Researcher: How does a binder cover a helical surface where aromatic and aliphatic side chains lie among acidic ones? That is the problem posed by this site on a toxin from Bacteroidota.

The target sequence: MNFKLSKEAEKDAENIWLYTHENWSIEQAERYLNLIFDEIDYLCLKPKSGFEFGNMRDGYWRSKVKSHYIYYKINLKENELEIIRILHEMMHVENQLGRS

The starting 75-residue minibinder: MTDEDLEEALRRAHELLEGVPAANAERERRGEPLSDPADDAAMRRMIERLEEVERANNDTQVKGYLIALRALLSQ

Backbone model:
Amino acid sequence: MNFKLSKEAEKDAENIWLYTHENWSIEQAERYLNLIFDEIDYLCLKPKSGFEFGNMRDGYWRSKVKSHYIYYKINLKENELEIIRILHEMMHVENQLGRS
Amino acid sequence: MTDEDLEEALRRAHELLEGVPAANAERERRGEPLSDPADDAAMRRMIERLEEVERANNDTQVKGYLIALRALLSQ
């Protein structure tokens, strides 16, 4: 299936790149971002390889890449993987995803 | 865009991501201006090109380079 990053997920990825660049190196920033997108590619092939979490009506999934979780939804009708957020594993996800 | 055009665009994007920070670091050591307007313009043109590719076909490699270029340009 295809993927779509939310605006928030794009910003999350930019911040991960900037943080890694500032604290490690440009090479490590590129490597970490590549790992995130390699996992997104894998999830596009096997969307249910992650972990379903939260309320079943919400339909949220997550998959871990190093110290971050990729939070996503599976849109079978549009054949699309919706990347909602890419958050550090220590964050409280309820506060980051909203409550609707 | 052909597969060969995409491969060349991705190769050029990779070269910018490696080359621009290295050039900026060298200028900083010499006490010169920290950025080169030509590099900024090249990164903006590459972003526009990759955005066009993204509209035609979502590709994780293209998205990854877009994110990295946008982040670098925002510094």

Modeller: Every structure and outcome here reflects a computed picture of the interface, and none is a laboratory measurement. At the start, binder helix 3 makes most of the contacts. Its Thr60 and Ile67 meet target Phe37, its Ala68, Ala71 and Leu72 rest against target Trp17, and its Lys63 pairs with target Glu10.

Researcher: Taking the binder's mutations in turn, what does Thr60→Arg do?

Modeller: Predicted binding is essentially unchanged, so threonine stays. It touches target Phe3 and Phe37 and hydrogen-bonds to Asp41. Arginine gives up Phe3 but forms salt bridges with target Asp38 and Asp41, while binder Lys63 loses its bridge. The gains and losses may cancel.

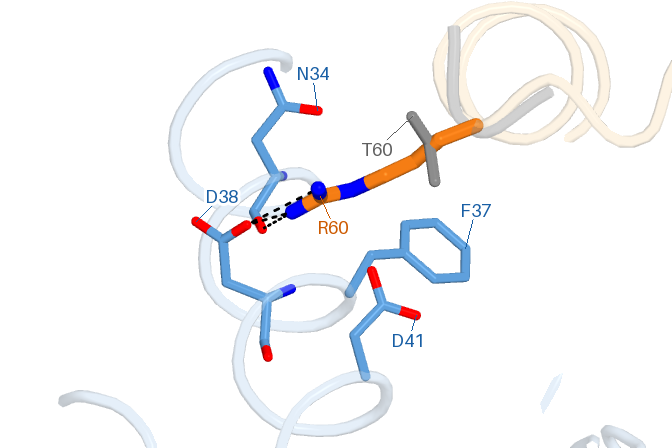
Thr60→Arg near target Phe37, Asp38 and Asp41, with the old binder laid onto the new pose, the old side chain gray, the new one orange and target residues blue. These views use one predicted model apiece and draw its polar contacts as dashes; the discussion ignores those that don't recur across predictions.

Researcher: And Ala71→Leu, further along helix 3?

Modeller: It is predicted to destabilize the complex severely. Alanine sits against target Trp17 and Leu18, whereas with leucine the binder cannot be placed reliably. There is probably too little room for it.

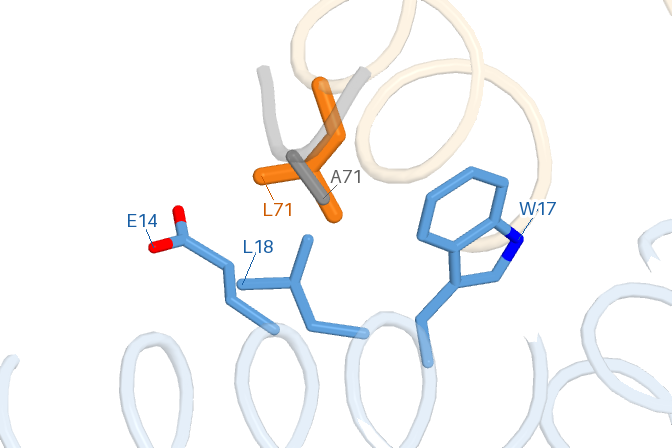
Ala71→Leu beside target Glu14, Trp17 and Leu18.

Researcher: What about Leu17→Phe, in helix 1?

Modeller: The modelled interaction gets weaker. Leucine only grazes target Ile26, while phenylalanine lies against Trp17, Ile26 and Glu30. Covering more surface evidently does not guarantee a benefit.

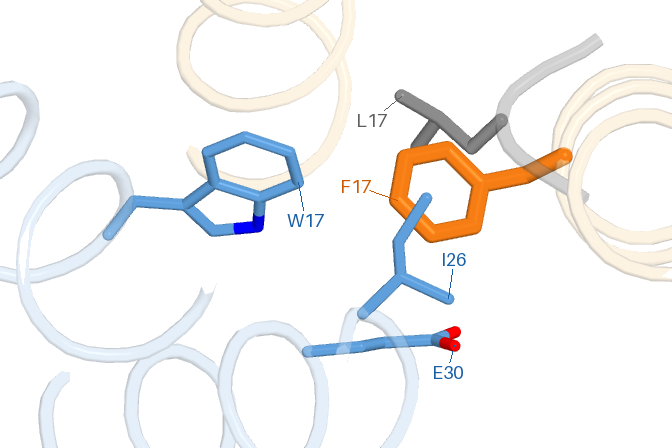
Leu17→Phe with target Trp17, Ile26 and Glu30.

Researcher: How does Ala68→Ile fare in helix 3?

Modeller: It is level by the score and is not kept. Isoleucine retains target Trp17 and reaches Leu33, but binder Ile67 loses that same leucine, so one contact seems merely to replace another.

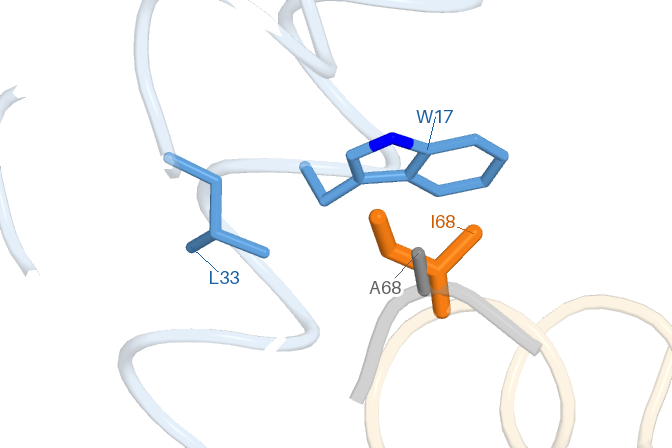
Ala68→Ile beside target Trp17 and Leu33.

Researcher: What follows from Asp59→Arg, at the start of that helix?

Modeller: There is no appreciable predicted change, and aspartate stays. It skims target Phe3, and arginine likewise only brushes Asn2 and Phe3. The pose shifts, pairing binder Arg45 with target Glu27 but parting binder Ile67 from target Leu33, among other exchanges.

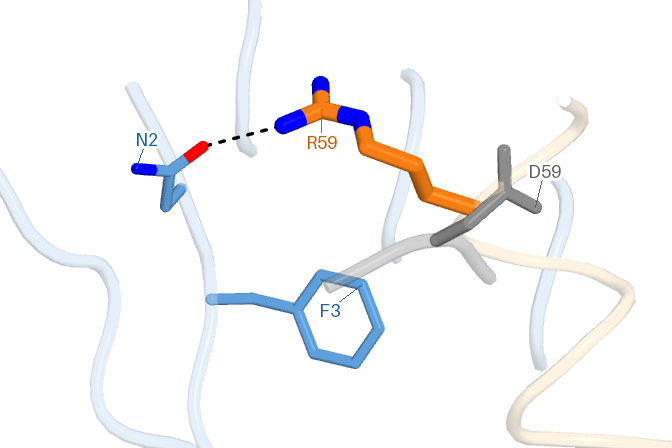
Asp59→Arg near target Asn2 and Phe3.

Researcher: And Leu17→Pro?

Modeller: That brings a large predicted loss. Leucine's light touch on target Ile26 gives way to a complex with no dependable arrangement. Proline lacks the backbone hydrogen that helical bonding needs, so it may disrupt helix 1.

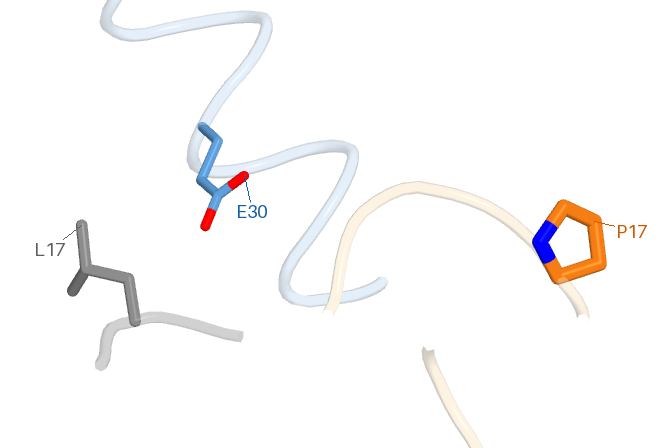
Leu17→Pro near target Glu30, with the variant laid onto the earlier design's pose.

Researcher: What does Leu17→Met do?

Modeller: The modelled interaction holds steady, so leucine remains. Methionine reaches target Trp17, Ile26 and Glu30, while binder Lys63 loses its bridge to target Glu10. Phenylalanine reaches the same residues, so methionine's flexibility may be why it is better tolerated.

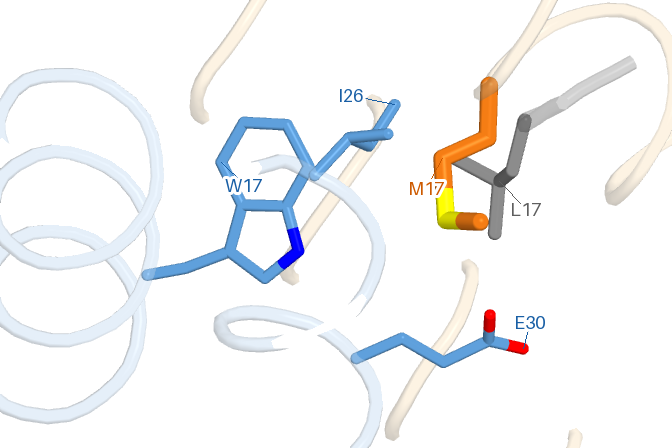
Leu17→Met with target Trp17, Ile26 and Glu30.

Researcher: How about Arg70→Tyr, in helix 3?

Modeller: It is predicted to impair binding. Arginine lies at the fringe of target Glu10 and Glu14, and with tyrosine the binder's placement becomes uncertain. A positive charge probably suits this acidic patch even without close contact.

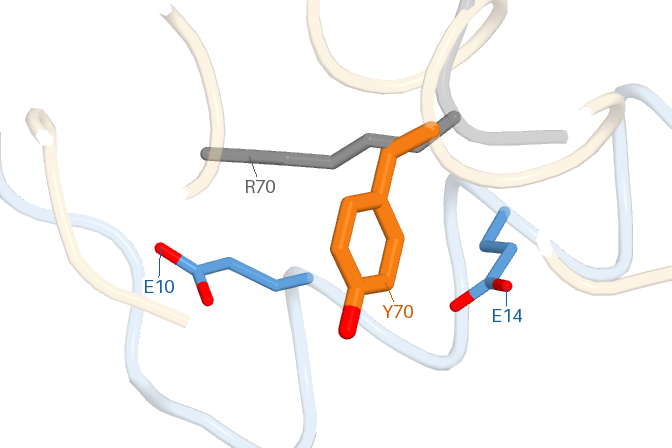
Arg70→Tyr near target Glu10 and Glu14.

Researcher: And Gly64→Arg, in the same helix?

Modeller: It is predicted to stabilize the complex, and this variant becomes the working design. Glycine scarcely reaches target Leu33 and Phe37. Arginine lies against both and hydrogen-bonds to target Asn34, plausibly filling vacant space with its aliphatic stem while offering a polar tip. The pose shifts too: binder Met1, Ala42 and Met46 meet target Glu10, Ile26 and Trp17, respectively, while binder Lys63 lets go of target Glu10 and Phe37.

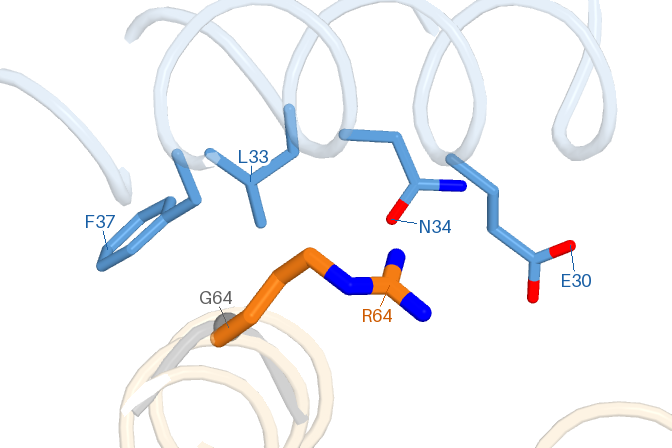
Gly64→Arg among target Glu30, Leu33, Asn34 and Phe37.

Researcher: With Arg64 in the binder, what does Ala68→Ile do?

Modeller: Now it is inferior by the score. Isoleucine again adds target Leu33 to Trp17, but the new contacts of binder Met1, Ala42 and Met46 disappear. The shifted pose appears less tolerant of bulk here.

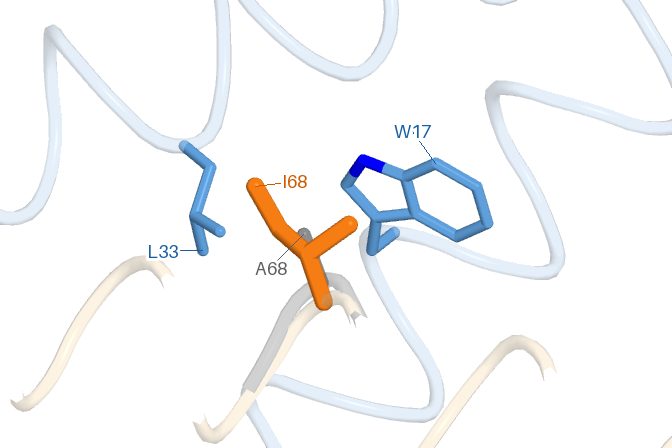
Ala68→Ile with target Trp17 and Leu33.

Researcher: What about Thr60→Tyr?

Modeller: The modelled interaction gets much weaker. Threonine fits against target Phe3, Phe37 and Asp41, whereas tyrosine yields no trustworthy pose. Since arginine is tolerated in the starting design, the rigid ring may matter more than size alone.

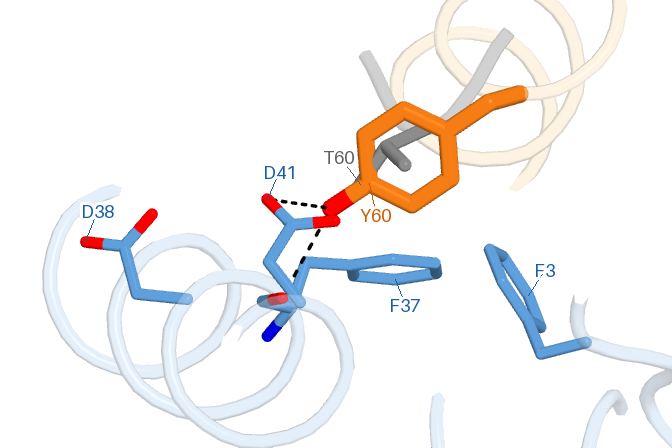
Thr60→Tyr near target Phe3, Phe37, Asp38 and Asp41.

Researcher: How does Ala68→Met fare?

Modeller: It is predicted to impair binding sharply. Like isoleucine, methionine touches target Leu33 as well as Trp17, at the cost of the same contacts from binder Met1, Ala42 and Met46. Flexibility does not seem to compensate for bulk.

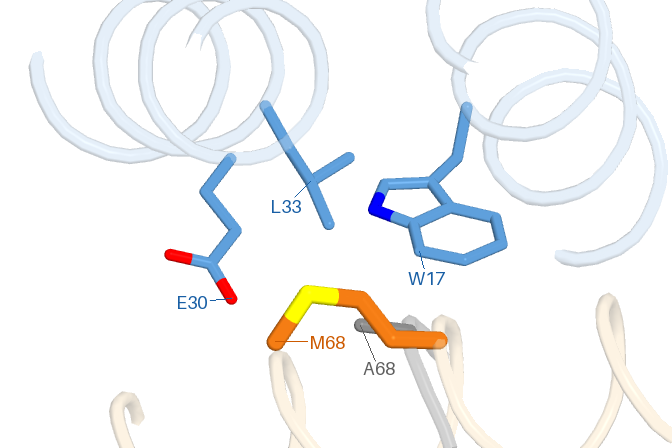
Ala68→Met beside target Trp17, Glu30 and Leu33.

Researcher: And Asp5→Glu, in helix 1?

Modeller: The result is a predicted loss. Aspartate hardly reaches target Lys7. The longer glutamate forms a salt bridge with it but also approaches target Glu10, and binder Met46 leaves target Trp17. Repulsion and lost packing may outweigh the bridge.

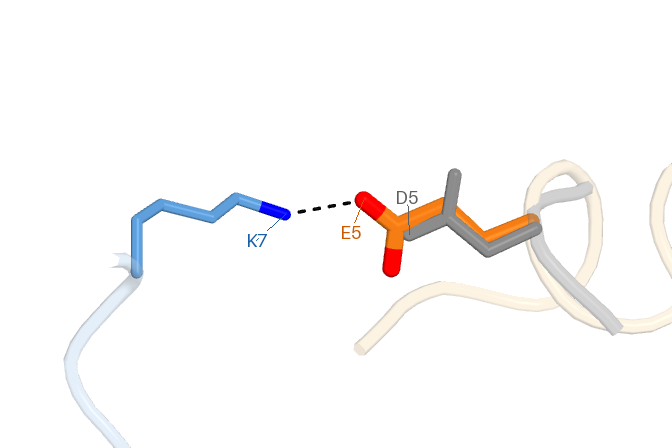
Asp5→Glu near target Lys7.

Researcher: What does Gln61→Leu do in helix 3?

Modeller: It is far inferior by the score. Glutamine brushes target Asn34, while leucine has no consistent partner. Binder Arg64 trades its packing against target Leu33 and Asn34 for bridges to Asp38 and Asp41, and binder Thr60 loses target Phe37. Glutamine may help position its neighbours.

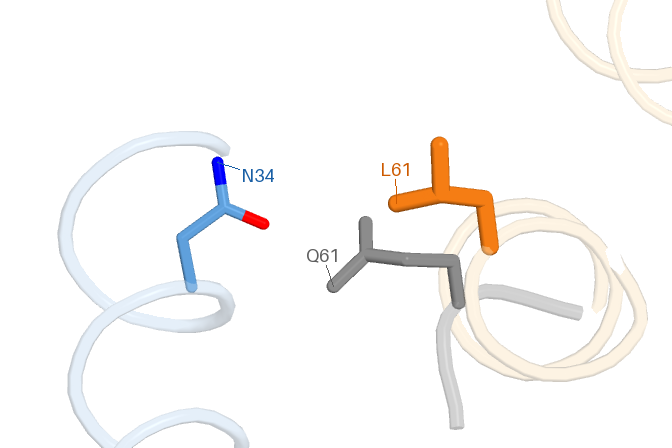
Gln61→Leu near target Asn34.

Researcher: How about Ala68→Trp?

Modeller: It is predicted to destabilize the complex greatly. Tryptophan keeps target Trp17 and adds Glu30, and binder Lys63 regains its bridge. Yet those contacts of binder Met1, Ala42 and Met46 vanish again, suggesting that alanine allows a closer fit.

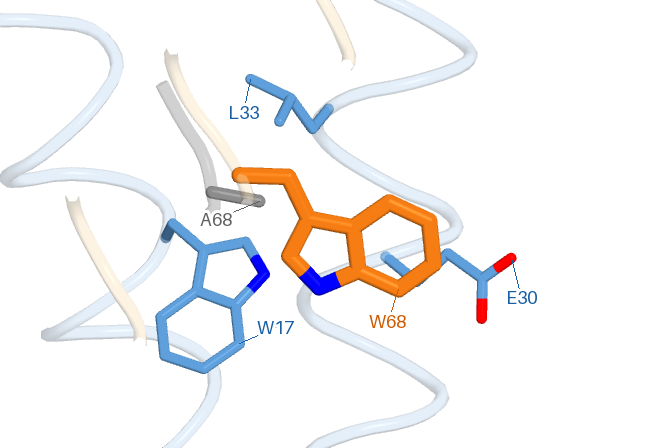
Ala68→Trp with target Trp17, Glu30 and Leu33.

Researcher: And Ser74→Gln, at the end of helix 3?

Modeller: The modelled interaction weakens. Serine just grazes target Leu18, while glutamine hydrogen-bonds to target Lys11 and Glu14. These contacts do not explain the decline.

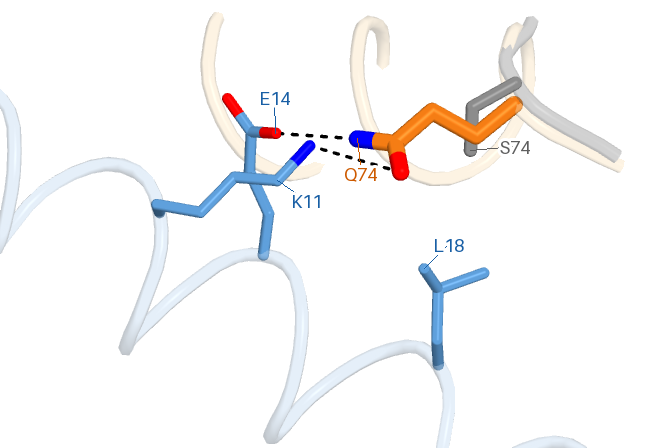
Ser74→Gln near target Lys11, Glu14 and Leu18.

Researcher: What follows from Ala71→Gly?

Modeller: The predicted loss is large. Alanine's methyl nestles among target Glu14, Trp17 and Leu18, and without it no reliable pose emerges. Glycine may also loosen the helix. Together with the leucine variant, this suggests a narrow size preference.

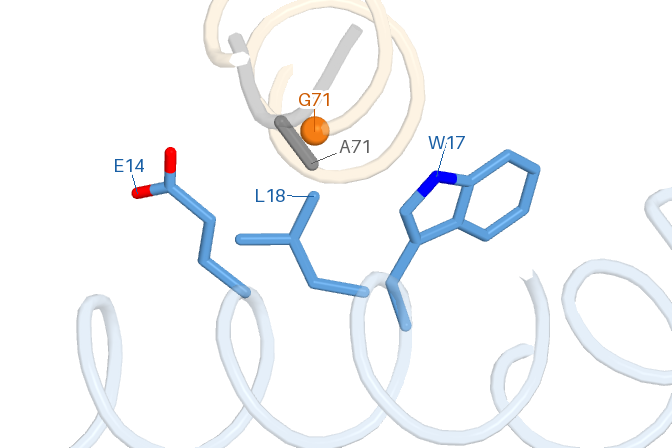
Ala71→Gly beside target Glu14, Trp17 and Leu18.

Researcher: How does Met46→Val fare, in helix 2?

Modeller: It is predicted to impair binding. Methionine rests against target Trp17 and Glu30, but valine only skims Glu30. It is probably too short to span the gap.

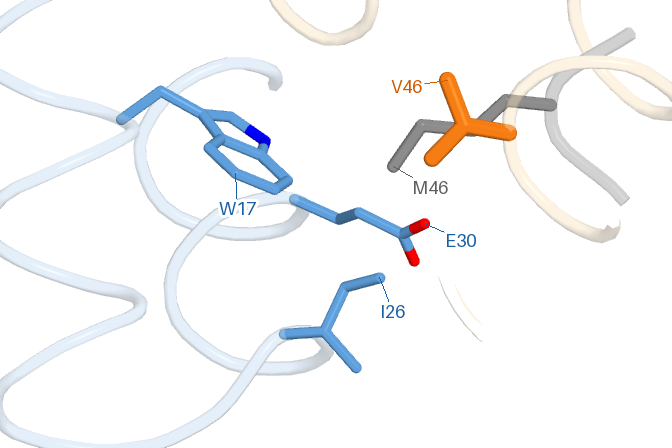
Met46→Val with target Trp17, Ile26 and Glu30.

Researcher: And Leu66→Val, in helix 3?

Modeller: It is predicted to improve binding and joins the working design. Neither leucine nor valine keeps a consistent hold on the target, so direct contacts cannot explain the gain. An adjustment within the binder is possible.

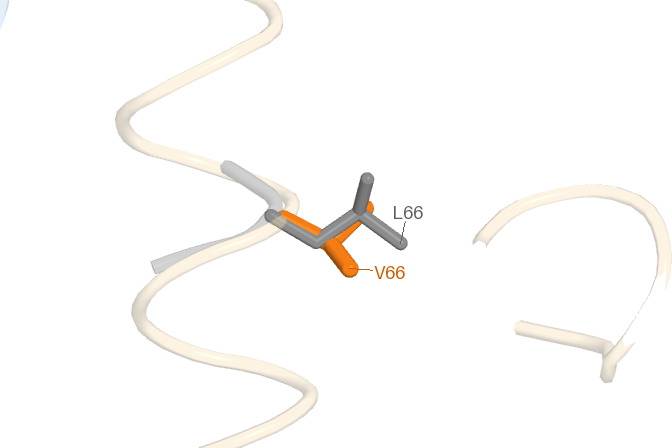
Leu66→Val, with no target residue close enough to be drawn.

Researcher: Which design is best overall?

Modeller: The Gly64→Arg/Leu66→Val variant, which is far superior to the start by the score and has a confidently predicted interface.

Its sequence: MTDEDLEEALRRAHELLEGVPAANAERERRGEPLSDPADDAAMRRMIERLEEVERANNDTQVKRYVIALRALLSQ

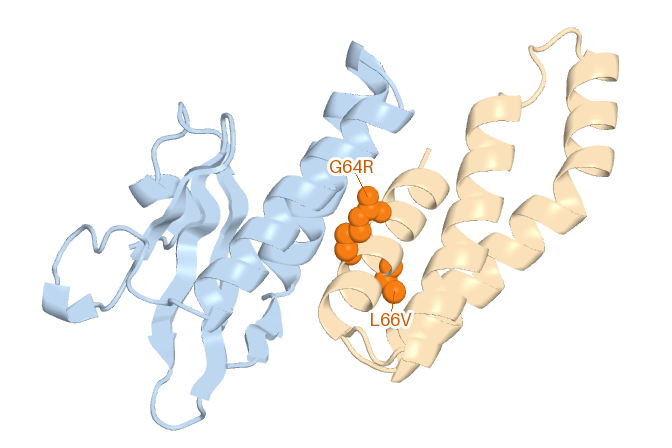
The whole final complex, with the target pale blue, the binder pale orange and the side chains from Gly64→Arg/Leu66→Val as orange spheres.

Researcher: What does this target want from a binder?

Modeller: The predictions favor a helix fitted closely along its hydrophobic strip. Binder Thr60 meets target Phe3 and Phe37 while hydrogen-bonding to Asp41, and binder Ile67 covers target Ala13, Leu33 and Phe37. Around target Trp17, they favor small alanines at binder positions 68 and 71, accompanied by Leu72 and the long Met46.

At the polar border, they favor long, positive side chains. In the final design, binder Arg64 lies across target Leu33 and Phe37, hydrogen-bonds to Asn34 and pairs with Glu30, while binder Arg70 bridges target Glu10 and Glu14. Binder Gln61 and Val66 are also preferred, despite little direct contact.

The binder changes they disfavor are added bulk at 68, leucine or glycine at 71, the aromatic rings tried at 17, 60 and 70, and proline at 17. An extra salt bridge or hydrogen bond is no assurance of a predicted gain, especially when existing packing is lost.